# Editing a minibinder against a Rhizobium OmpR family regulator

The target is a DNA-binding response regulator of the OmpR family from Rhizobium, possibly a single domain of it.

Target sequence: MSRILIVEDEMLIAFTLEAMLVDLGHEVVAIARRLDEALEMVKTTTFDIAVLDLKLGTEMTFPVADLLIELKRNFIFSTGFDEAELDGRYSQPVLEKPTTKRGWSS

Starting binder sequence: QLRELLRELARLVRELVKNPDEDDPELQRRFAQTLVSAAREARRSRELRRRFRREAARIFREAARSSRLSRKFAAVADFIFLLVDLDDQ

Co-folded model of the target and the binder:
């Protein structure tokens, strides 16, 4: 069981991811919809791992990822179709479609 | 039981498509929970997984007629088909 922070601006997607993670035995402690919310929640919320969408609207979540690395907090990216934009920038796992190899069940 | 969940999903999608710009978190949450429940049932057998993939794809294609919902349902489909395949190594 892990405590998870979701960073996702589309609530239909966020609720689906939440329901999926709960079905797998995890807890979703918060959902951040905007970049400023995410930056604040990363500092103030107790969680074991964050799941980051690559973009919130038109903004990249790289500032959130960079802060998580600075604070030594775990995260994964939840979208994989833009792996070229990541281009080795981060060593954290990326959830790619379709894939079962990225460790959702652990 | 999967058939009942798929029937409910189709109904919820029709509600979502009626007002695609409406912020209805209760409807969105109910859809998400029903979808995950259906995916869980589908994991019980290869036949149920095949039925789920076929019927869910049809439901998502109906939703994608709305350009505003198309990207949302593409992402939802990616997550749910990942969940259905978690026991396939």
């Amino acid at each position: 069981m892990s405590r998870i922070l979701i960073v996702e601006d589309e609530m239909l997607i966020a609720f689906t991811l939440e329901a999926m993670l709960v079905d797998l035995g995890h807890e979703v402690v918060a959902i951040a919809r905007r970049l400023d919310e995410a930056l604040e929640m990363v500092k103030t919320t107790t969680f074991d791992i964050a799941v980051l969408d690559l973009k919130l609207g038109t903004e990249m979540t790289f500032p959130v990822a960079d802060l998580l690395i600075e604070l030594k907090r775990n995260f994964i990216f939840s979208t994989g179709f833009d792996e070229a934009e990541l281009d080795g920038r981060y060593s954290q796992p990326v959830l790619e479609k379709p894939t079962t190899k990225r460790g959702w069940s652990s | 039981q999967l058939r009942e969940l798929l029937r409910e999903l189709a109904r919820l999608v029709r509600e979502l498509v009626k007002n695609p710009d409406e912020d209805d978190p209760e409807l969105q949450r109910r859809f998400a929970q029903t979808l995950v429940s259906a995916a869980r049932e589908a994991r019980r057998s290869r036949e149920l997984r095949r039925r789920f993939r076929r019927e869910a794809a049809r439901i998502f294609r109906e939703a994608a007629r709305s350009s505003r919902l198309s990207r949302k349902f593409a992402a939802v489909a990616d997550f749910i088909f990942l969940l259905v395949d978690l026991d396939d190594q």

All structures and outcomes described here are computed predictions, plausible but never checked by measurement.

## Helix 4 of the binder

As far as binding the target goes, Ala75Ile/Phe79Arg is predicted to be beneficial relative to the starting design. Ile75 keeps alanine's contact with target Ile13 and also reaches Phe81. Phe79 lay against target Ile13, Met20, Ser78 and Leu95, whereas Arg79 stays on Met20, hydrogen-bonds to Ser78 and forms a salt bridge with Glu96. Arginine's long stem and charged tip plausibly suit this mixed surface, although either edit could supply the gain. This variant becomes the baseline, the design on which new variants are built and against which they are judged.

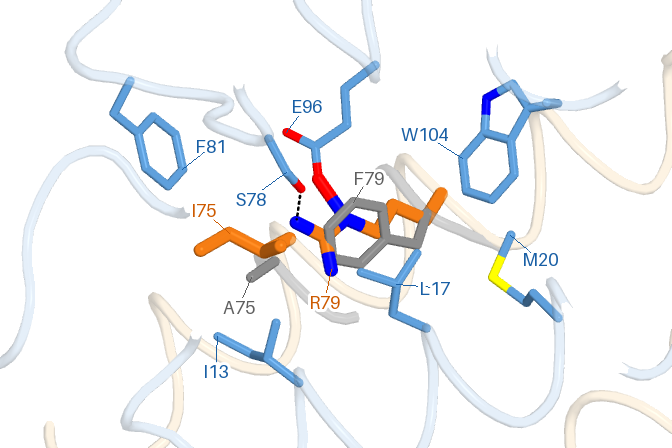
Phe79Arg and Ala75Ile near target Ile13, Met20, Ser78, Phe81 and Glu96, with old side chains gray, new ones orange and target residues blue. Only one of the repeated predictions is pictured each time, with dashes for its possible hydrogen bonds; the discussion ignores those that don't recur across predictions.

For binding to the target, Gln28Phe/Arg71Val/Val76Tyr is computed to be very harmful. In the baseline, Gln28 on helix 2 rests on target Leu12 and Phe15, Arg71 on target Phe81, and Val76 on target Ile13 and Thr16. The variant cannot be placed reliably, so its contacts are unknown. Tyrosine may be too large for valine's space.

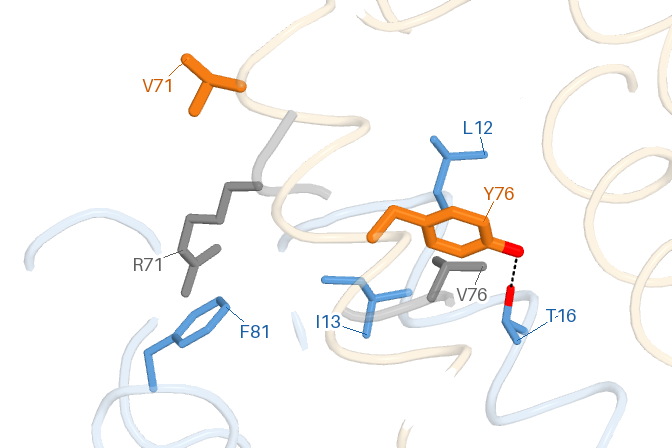
Val76Tyr and Arg71Val with target Leu12, Ile13, Thr16 and Phe81.

I'd call Arg71Ile/Phe73Trp/Gln89Asn a heavy loser for predicted binding. No credible complex emerges. The edits alter the binder's contacts with target Phe81 at position 71 and target Leu12 at position 73, while the terminal Gln89 only grazed target Lys101. That makes the two helix edits the likelier causes, and the baseline stands.

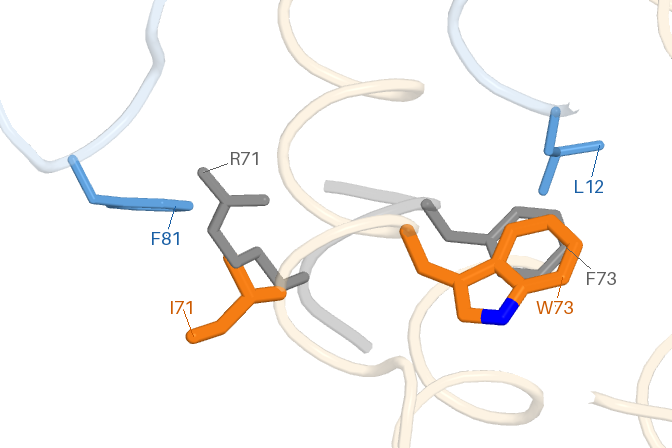
Phe73Trp and Arg71Ile beside target Leu12 and Phe81.

## Helix 2 and the target surface from Phe15 to Asp23

As far as binding goes, Arg29Met/Val36Asp is expected to be strongly detrimental. The binder finds no dependable placement. Its Arg29 lay on target Phe15 and paired with Glu18, a salt bridge methionine cannot make. Its Val36 met target Ala19, Met20 and Asp23, so aspartate would probably put a negative charge beside both nonpolar groups and another acid.

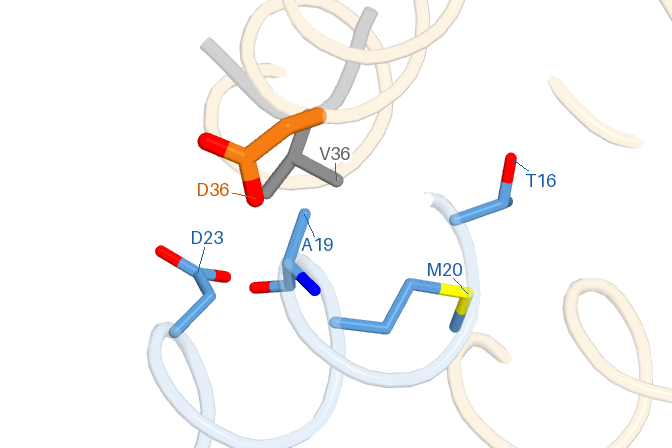
Val36Asp among target Thr16, Ala19, Met20 and Asp23.

For modelled binding, Ala32Asn/Val36Ile is very harmful. The binder's Ala32 sits against target Phe15 and Thr16, with Val36 one helical turn along. Both edits add bulk to this face, and the bound arrangement becomes uncertain. Alanine lets helices approach closely, so a larger, polar asparagine could hold them apart.

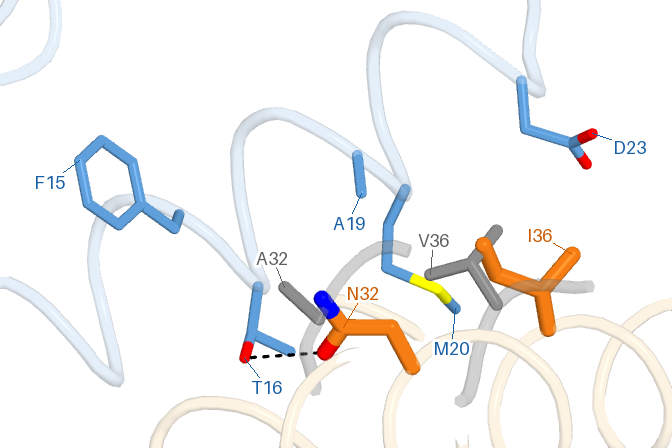
Val36Ile and Ala32Asn with target Phe15, Thr16, Ala19, Met20 and Asp23.

I'd call Arg29Leu/Ala32Leu/Lys72Leu a predicted loser by a wide margin. The leucines remove the charges that paired binder Arg29 with target Glu18 and binder Lys72 with target Glu10, and they enlarge position 32. With no trustworthy structure, lost charge pairing cannot be separated from crowding. None of these helix 2 variants is kept.

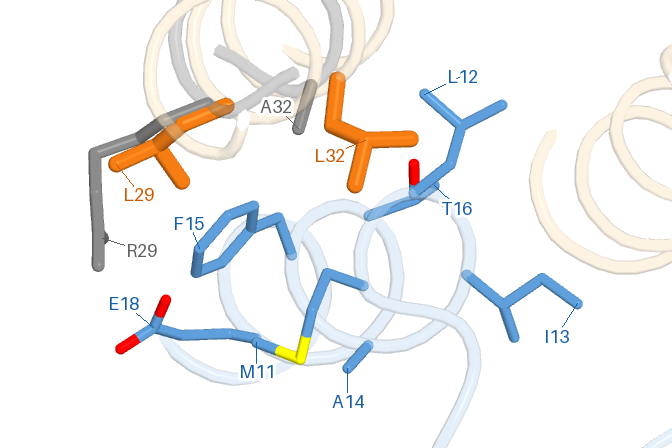
Arg29Leu and Ala32Leu, with the variant laid onto the baseline's pose, near target Leu12, Phe15, Thr16 and Glu18.

## The rim and its neighbours on both helices

As far as binding the target goes, Asp23Glu/Pro25Leu/Leu82Arg is predicted to be beneficial. The binder's loop residue 23 keeps its salt bridge with target Arg33. Leu25 retains proline's contact with target Phe15 and adds Met11, while binder Val76 picks up target Leu12. Arg82 only brushes target Lys97, where leucine had rested on Trp104. Wider nonpolar coverage at position 25 is a reasonable explanation, though it is not isolated. All three edits enter the baseline.

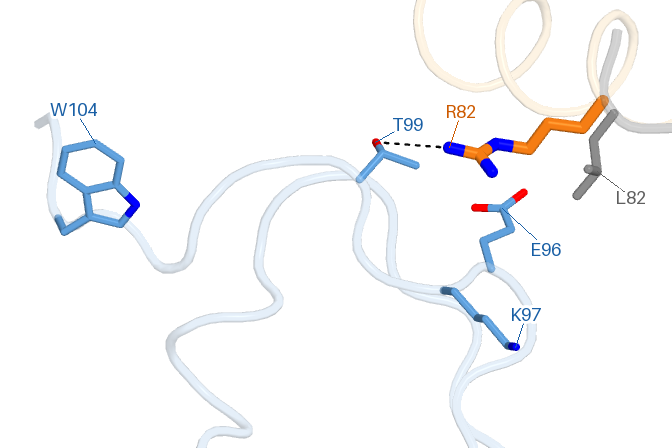
Leu82Arg near target Glu96, Lys97, Thr99 and Trp104.

For binding to the target, Arg29Met/Ala32Phe/Leu83Asp is computed to be severely harmful. No convincing complex forms, and each edit has a possible cost. Met29 cannot pair with target Glu18, Phe32 brings a ring where a methyl group met target Phe15 and Thr16, and Asp83 replaces a nonpolar partner of target Met20.

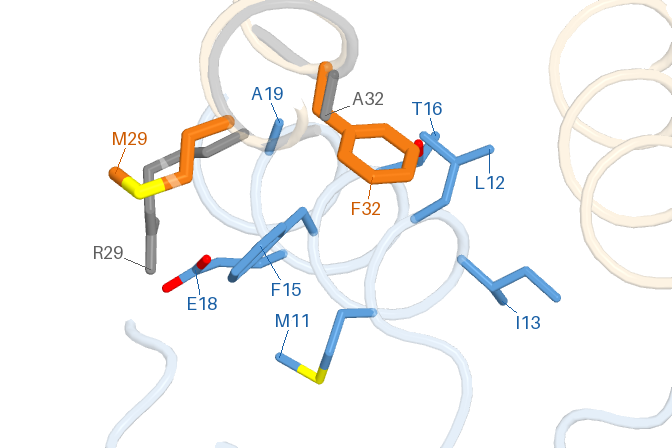
Ala32Phe and Arg29Met, with the variant superimposed on the baseline's pose, beside target Phe15, Thr16, Glu18 and Ala19.

I'd call Phe31Asn/Arg82Ile a loser for predicted binding. Phe31 lay against target Leu12, which asparagine scarcely reaches. Ile82 trades a glancing contact with target Lys97 for packing against Pro98 and Trp104, and binder Arg79 also gains that tryptophan. The loss of the aromatic ring seems to outweigh these additions, and the variant is dropped.

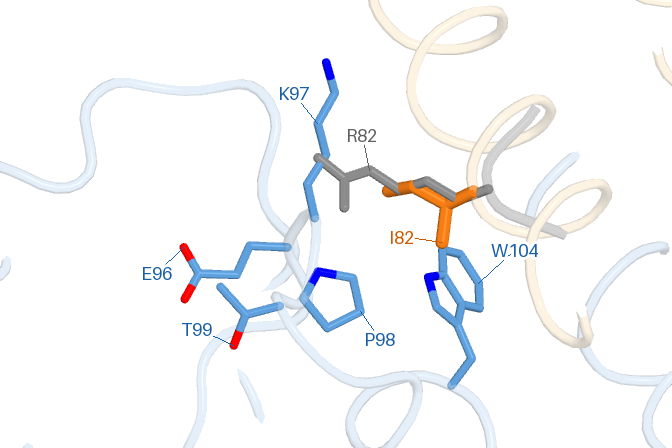
Arg82Ile with target Lys97, Pro98 and Trp104.

As far as binding goes, Arg29Phe/Val36Trp is modelled as highly detrimental. The binder has no well-defined position on the target. Phenylalanine cannot replace the salt bridge to target Glu18, and tryptophan probably overfills the site that valine occupied against target Ala19, Met20 and Asp23.

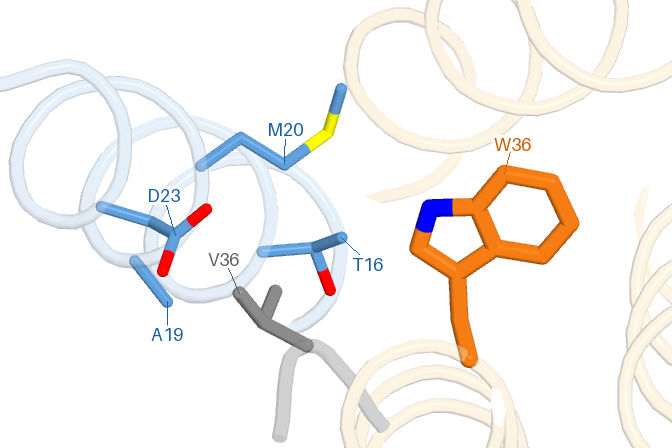
Val36Trp, with the variant laid onto the baseline's pose, against target Thr16, Ala19, Met20 and Asp23.

For expected binding, Arg29Ile/Val36Phe is very harmful. Again no reliable complex appears. An aromatic ring may be too bulky beside target Ala19 and Met20, but both aromatic substitutions at binder position 36 come with the loss of Arg29, so the blame cannot be divided.

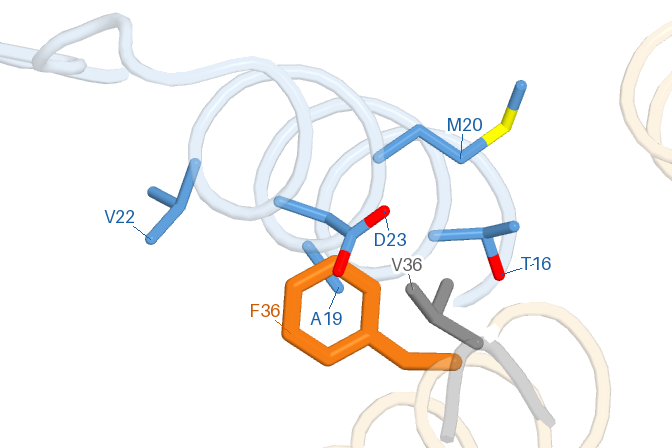
Val36Phe, with the variant superimposed on the baseline's pose, near target Ala19, Met20, Val22 and Asp23.

I'd call Ala74Tyr/Leu83Glu neutral for predicted binding. Binder position 74 has no steady target contact with either side chain. Glu83 still lies on target Met20, presumably through its methylene groups. Elsewhere, binder Gln28 gains a hydrogen bond to the backbone of target Leu12 and binder Lys72 gains contact with that leucine, while binder Arg79 leaves target Met20. The baseline is unchanged.

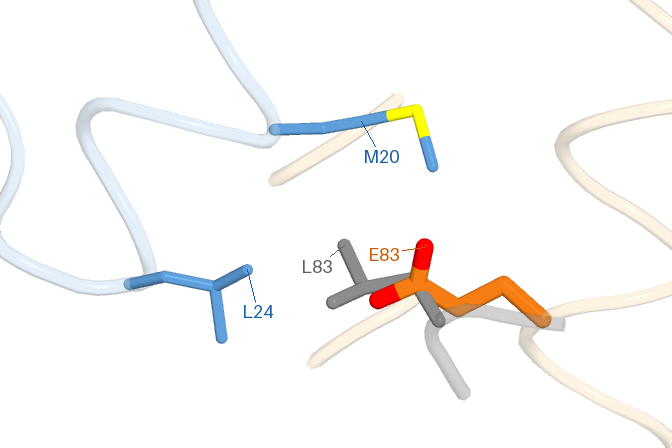
Leu83Glu beside target Met20 and Leu24.

## The surface from target Leu12 across Met20 to Glu96

As far as binding the target goes, Arg29Trp/Phe31Leu/Arg79Glu is predicted to be strongly detrimental. Trp29 and Leu31 still meet target Phe15 and Leu12, respectively, but the salt bridge to target Glu18 disappears. Glu79 gives up arginine's contacts with target Met20, Ser78 and Glu96 and lies against Lys97. The binder shifts, and its Val36 loses target Asp23. Removing two positive charges that faced acids may explain the decline.

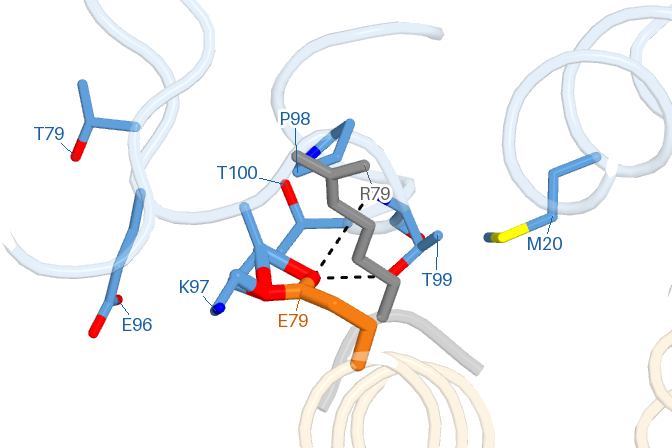
Arg79Glu with target Met20, Glu96, Lys97 and Pro98.

For binding to the target, Leu25Lys/Phe31Tyr/Ala32Val is computed to be very harmful. Lys25 loses leucine's hold on target Met11 and Phe15. Tyr31 keeps target Leu12, adds Phe15 and hydrogen-bonds to Thr16, while Val32 keeps target Phe15 but exchanges Thr16 for Glu18 and Ala19. As the binder slides, its Ile80 gains target Thr16, its Gln28 leaves target Leu12, and its Arg29 loses both partners. The new hydrogen bond apparently cannot compensate for displacing the helix.

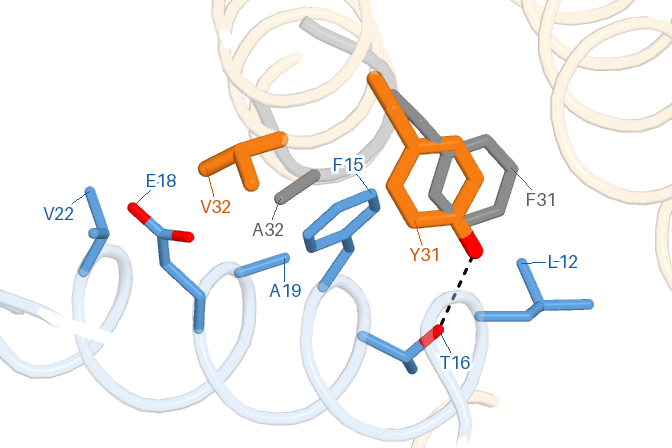
Ala32Val and Phe31Tyr, with the old binder laid onto the new pose, near target Leu12, Phe15, Thr16, Glu18 and Ala19.

I'd call Phe73Met/Arg79Lys neutral for modelled binding. Met73 takes over phenylalanine's contact with target Leu12. Lys79 merely skims target Ile13, Met20 and Ser78, without arginine's hydrogen bond or salt bridge. Binder Phe31 also loses target Leu12, and binder Val76 loses target Thr16. The contacts do not explain why this costs so little, but arginine's polar bonds appear dispensable. Neither edit is kept.

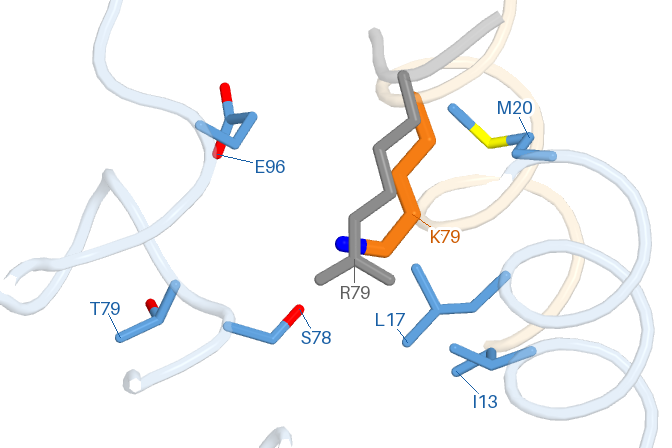
Arg79Lys among target Ile13, Met20, Ser78 and Glu96.

As far as binding goes, Arg29Leu/Phe73Lys/Ala74Gly is expected to be severely detrimental. The variant cannot be positioned with confidence. Leu29 has no charge to offer target Glu18, Lys73 brings a charge to the site facing target Leu12, and glycine tends to destabilize helices. Any of these could contribute.

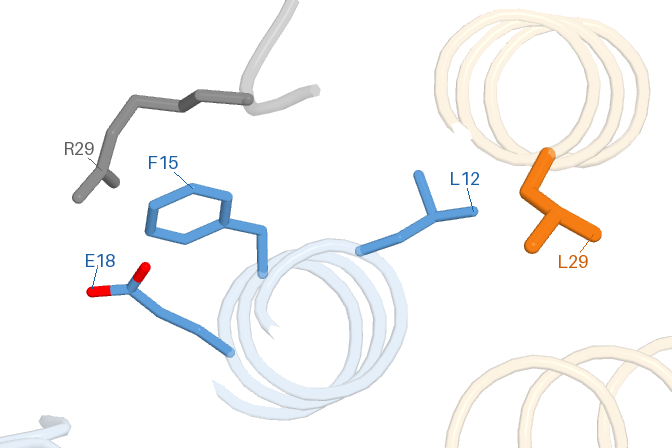
Arg29Leu, with the variant laid onto the baseline's pose, beside target Leu12, Phe15 and Glu18.

For predicted binding, Val36Ile/Leu83Thr is inconsequential. Ile36 preserves valine's contacts with target Ala19, Met20 and Asp23. Thr83 has only a faint version of leucine's contact with target Met20, and binder Val76 loses target Leu12. The baseline stays, but the tolerance of isoleucine points to asparagine as the likelier problem in Ala32Asn/Val36Ile.

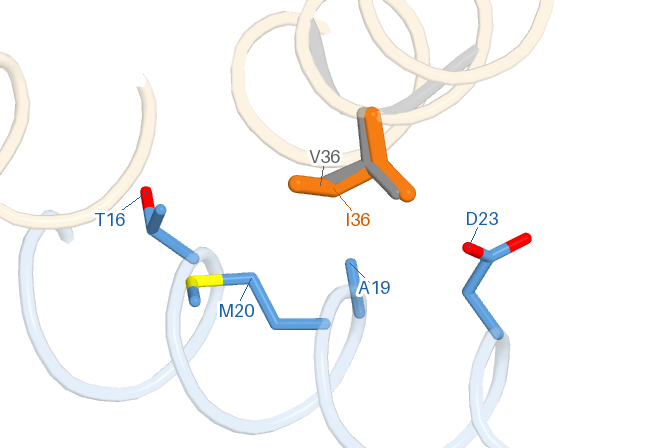
Val36Ile against target Thr16, Ala19, Met20 and Asp23.

I'd call Ala32Gln/Ala74Gly/Arg79Ile a heavy loser for computed binding. The binder sits in a different orientation. Gln32 meets target Thr16 and Met20 instead of Phe15 and Thr16, Gly74 grazes target Gly80 and Phe81, and Ile79 lies against target Leu17, Val51 and Ser78, away from Glu96. Enlarging position 32 may again prevent the original fit, so this says little about isoleucine at 79 alone.

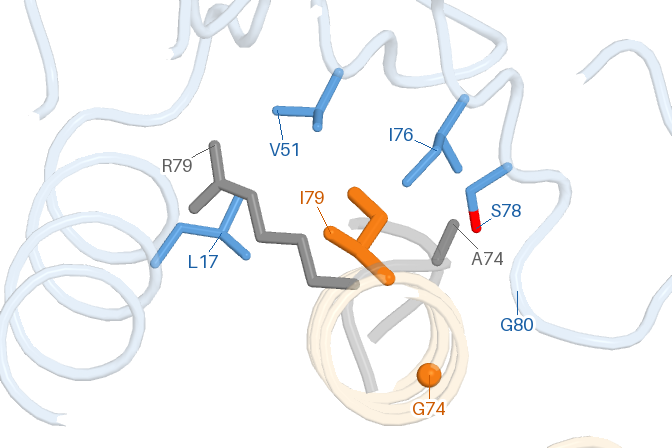
Arg79Ile and Ala74Gly, with the old binder laid onto the new pose, near target Leu17, Val51, Ser78 and Gly80.

As far as binding the target goes, Asp78Arg/Arg79Met is predicted to be beneficial. Asp78 hardly reached target Glu96, whereas Arg78 rests on target Pro98. Met79 gives up the polar bonds to target Ser78 and Glu96 and settles among Thr16, Leu17, Met20 and Pro98. Binder Gln28 gains a hydrogen bond to the backbone of target Leu12, and binder Lys72 now touches that leucine, although binder Phe31 loses it and binder Val76 loses target Thr16. Flexible methionine may fit this largely nonpolar patch better, and removing an acid near target Glu96 may also help. Both edits are carried forward.

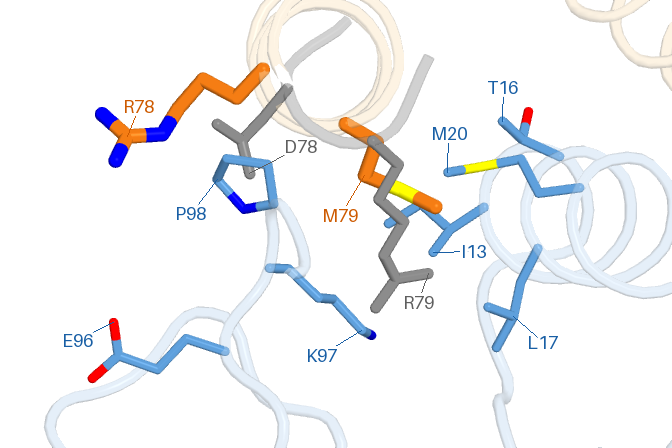
Arg79Met and Asp78Arg with target Thr16, Leu17, Met20, Glu96 and Pro98.

## The interface as a whole

The best design overall carries Asp23Glu/Pro25Leu/Ala75Ile/Asp78Arg/Phe79Met/Leu82Arg. It is predicted to bind far better than the starting design, with a confidently modelled interface.

Final binder sequence: QLRELLRELARLVRELVKNPDEEDLELQRRFAQTLVSAAREARRSRELRRRFRREAARIFREAARSSRLSRKFAIVARMIFRLVDLDDQ

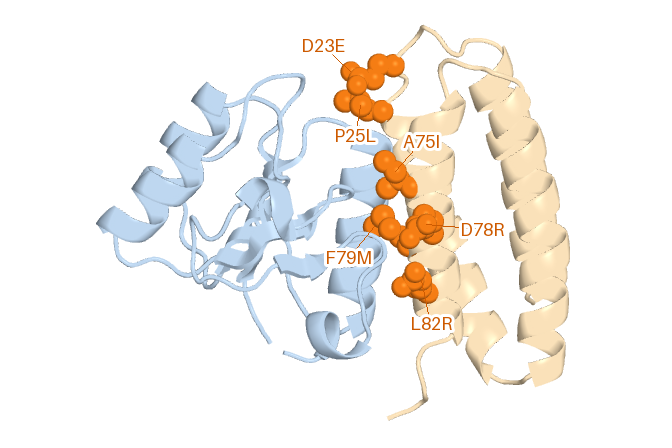
The whole final complex, with the target pale blue, the binder pale orange and side chains that differ from the start as orange spheres.

The predictions favor two binder helices covering the target's largely nonpolar stretch from Met11 to Met20. On helix 2, they favor leucine at 25 against target Met11 and Phe15, glutamine at 28 against target Leu12, phenylalanine retained at 31, alanine at 32, and valine or isoleucine at 36. On helix 4, they favor phenylalanine or methionine at 73 against target Leu12, isoleucine at 75 and valine at 76 over target Ile13, and methionine at 79 together with arginine at 78, both reaching target Pro98. Binder position 83 appears more forgiving.

Around this core, the favored design pairs binder Glu23, Arg40 and Lys72 with target Arg33, Asp23 and Glu10, respectively. Binder Arg29 also seems worth keeping on target Phe15. Every variant replacing it fares far worse, although each carries other edits and the final design lacks its salt bridge.

The predictions disfavor anything larger than alanine at binder position 32, acidic or aromatic side chains at 36 and, more tentatively, a bulky ring at 76 or an acid at 79. Because these edits all come in combinations, the most persuasive warning is the one that recurs with varied partners: keep the side chain facing target Phe15 and Thr16 small.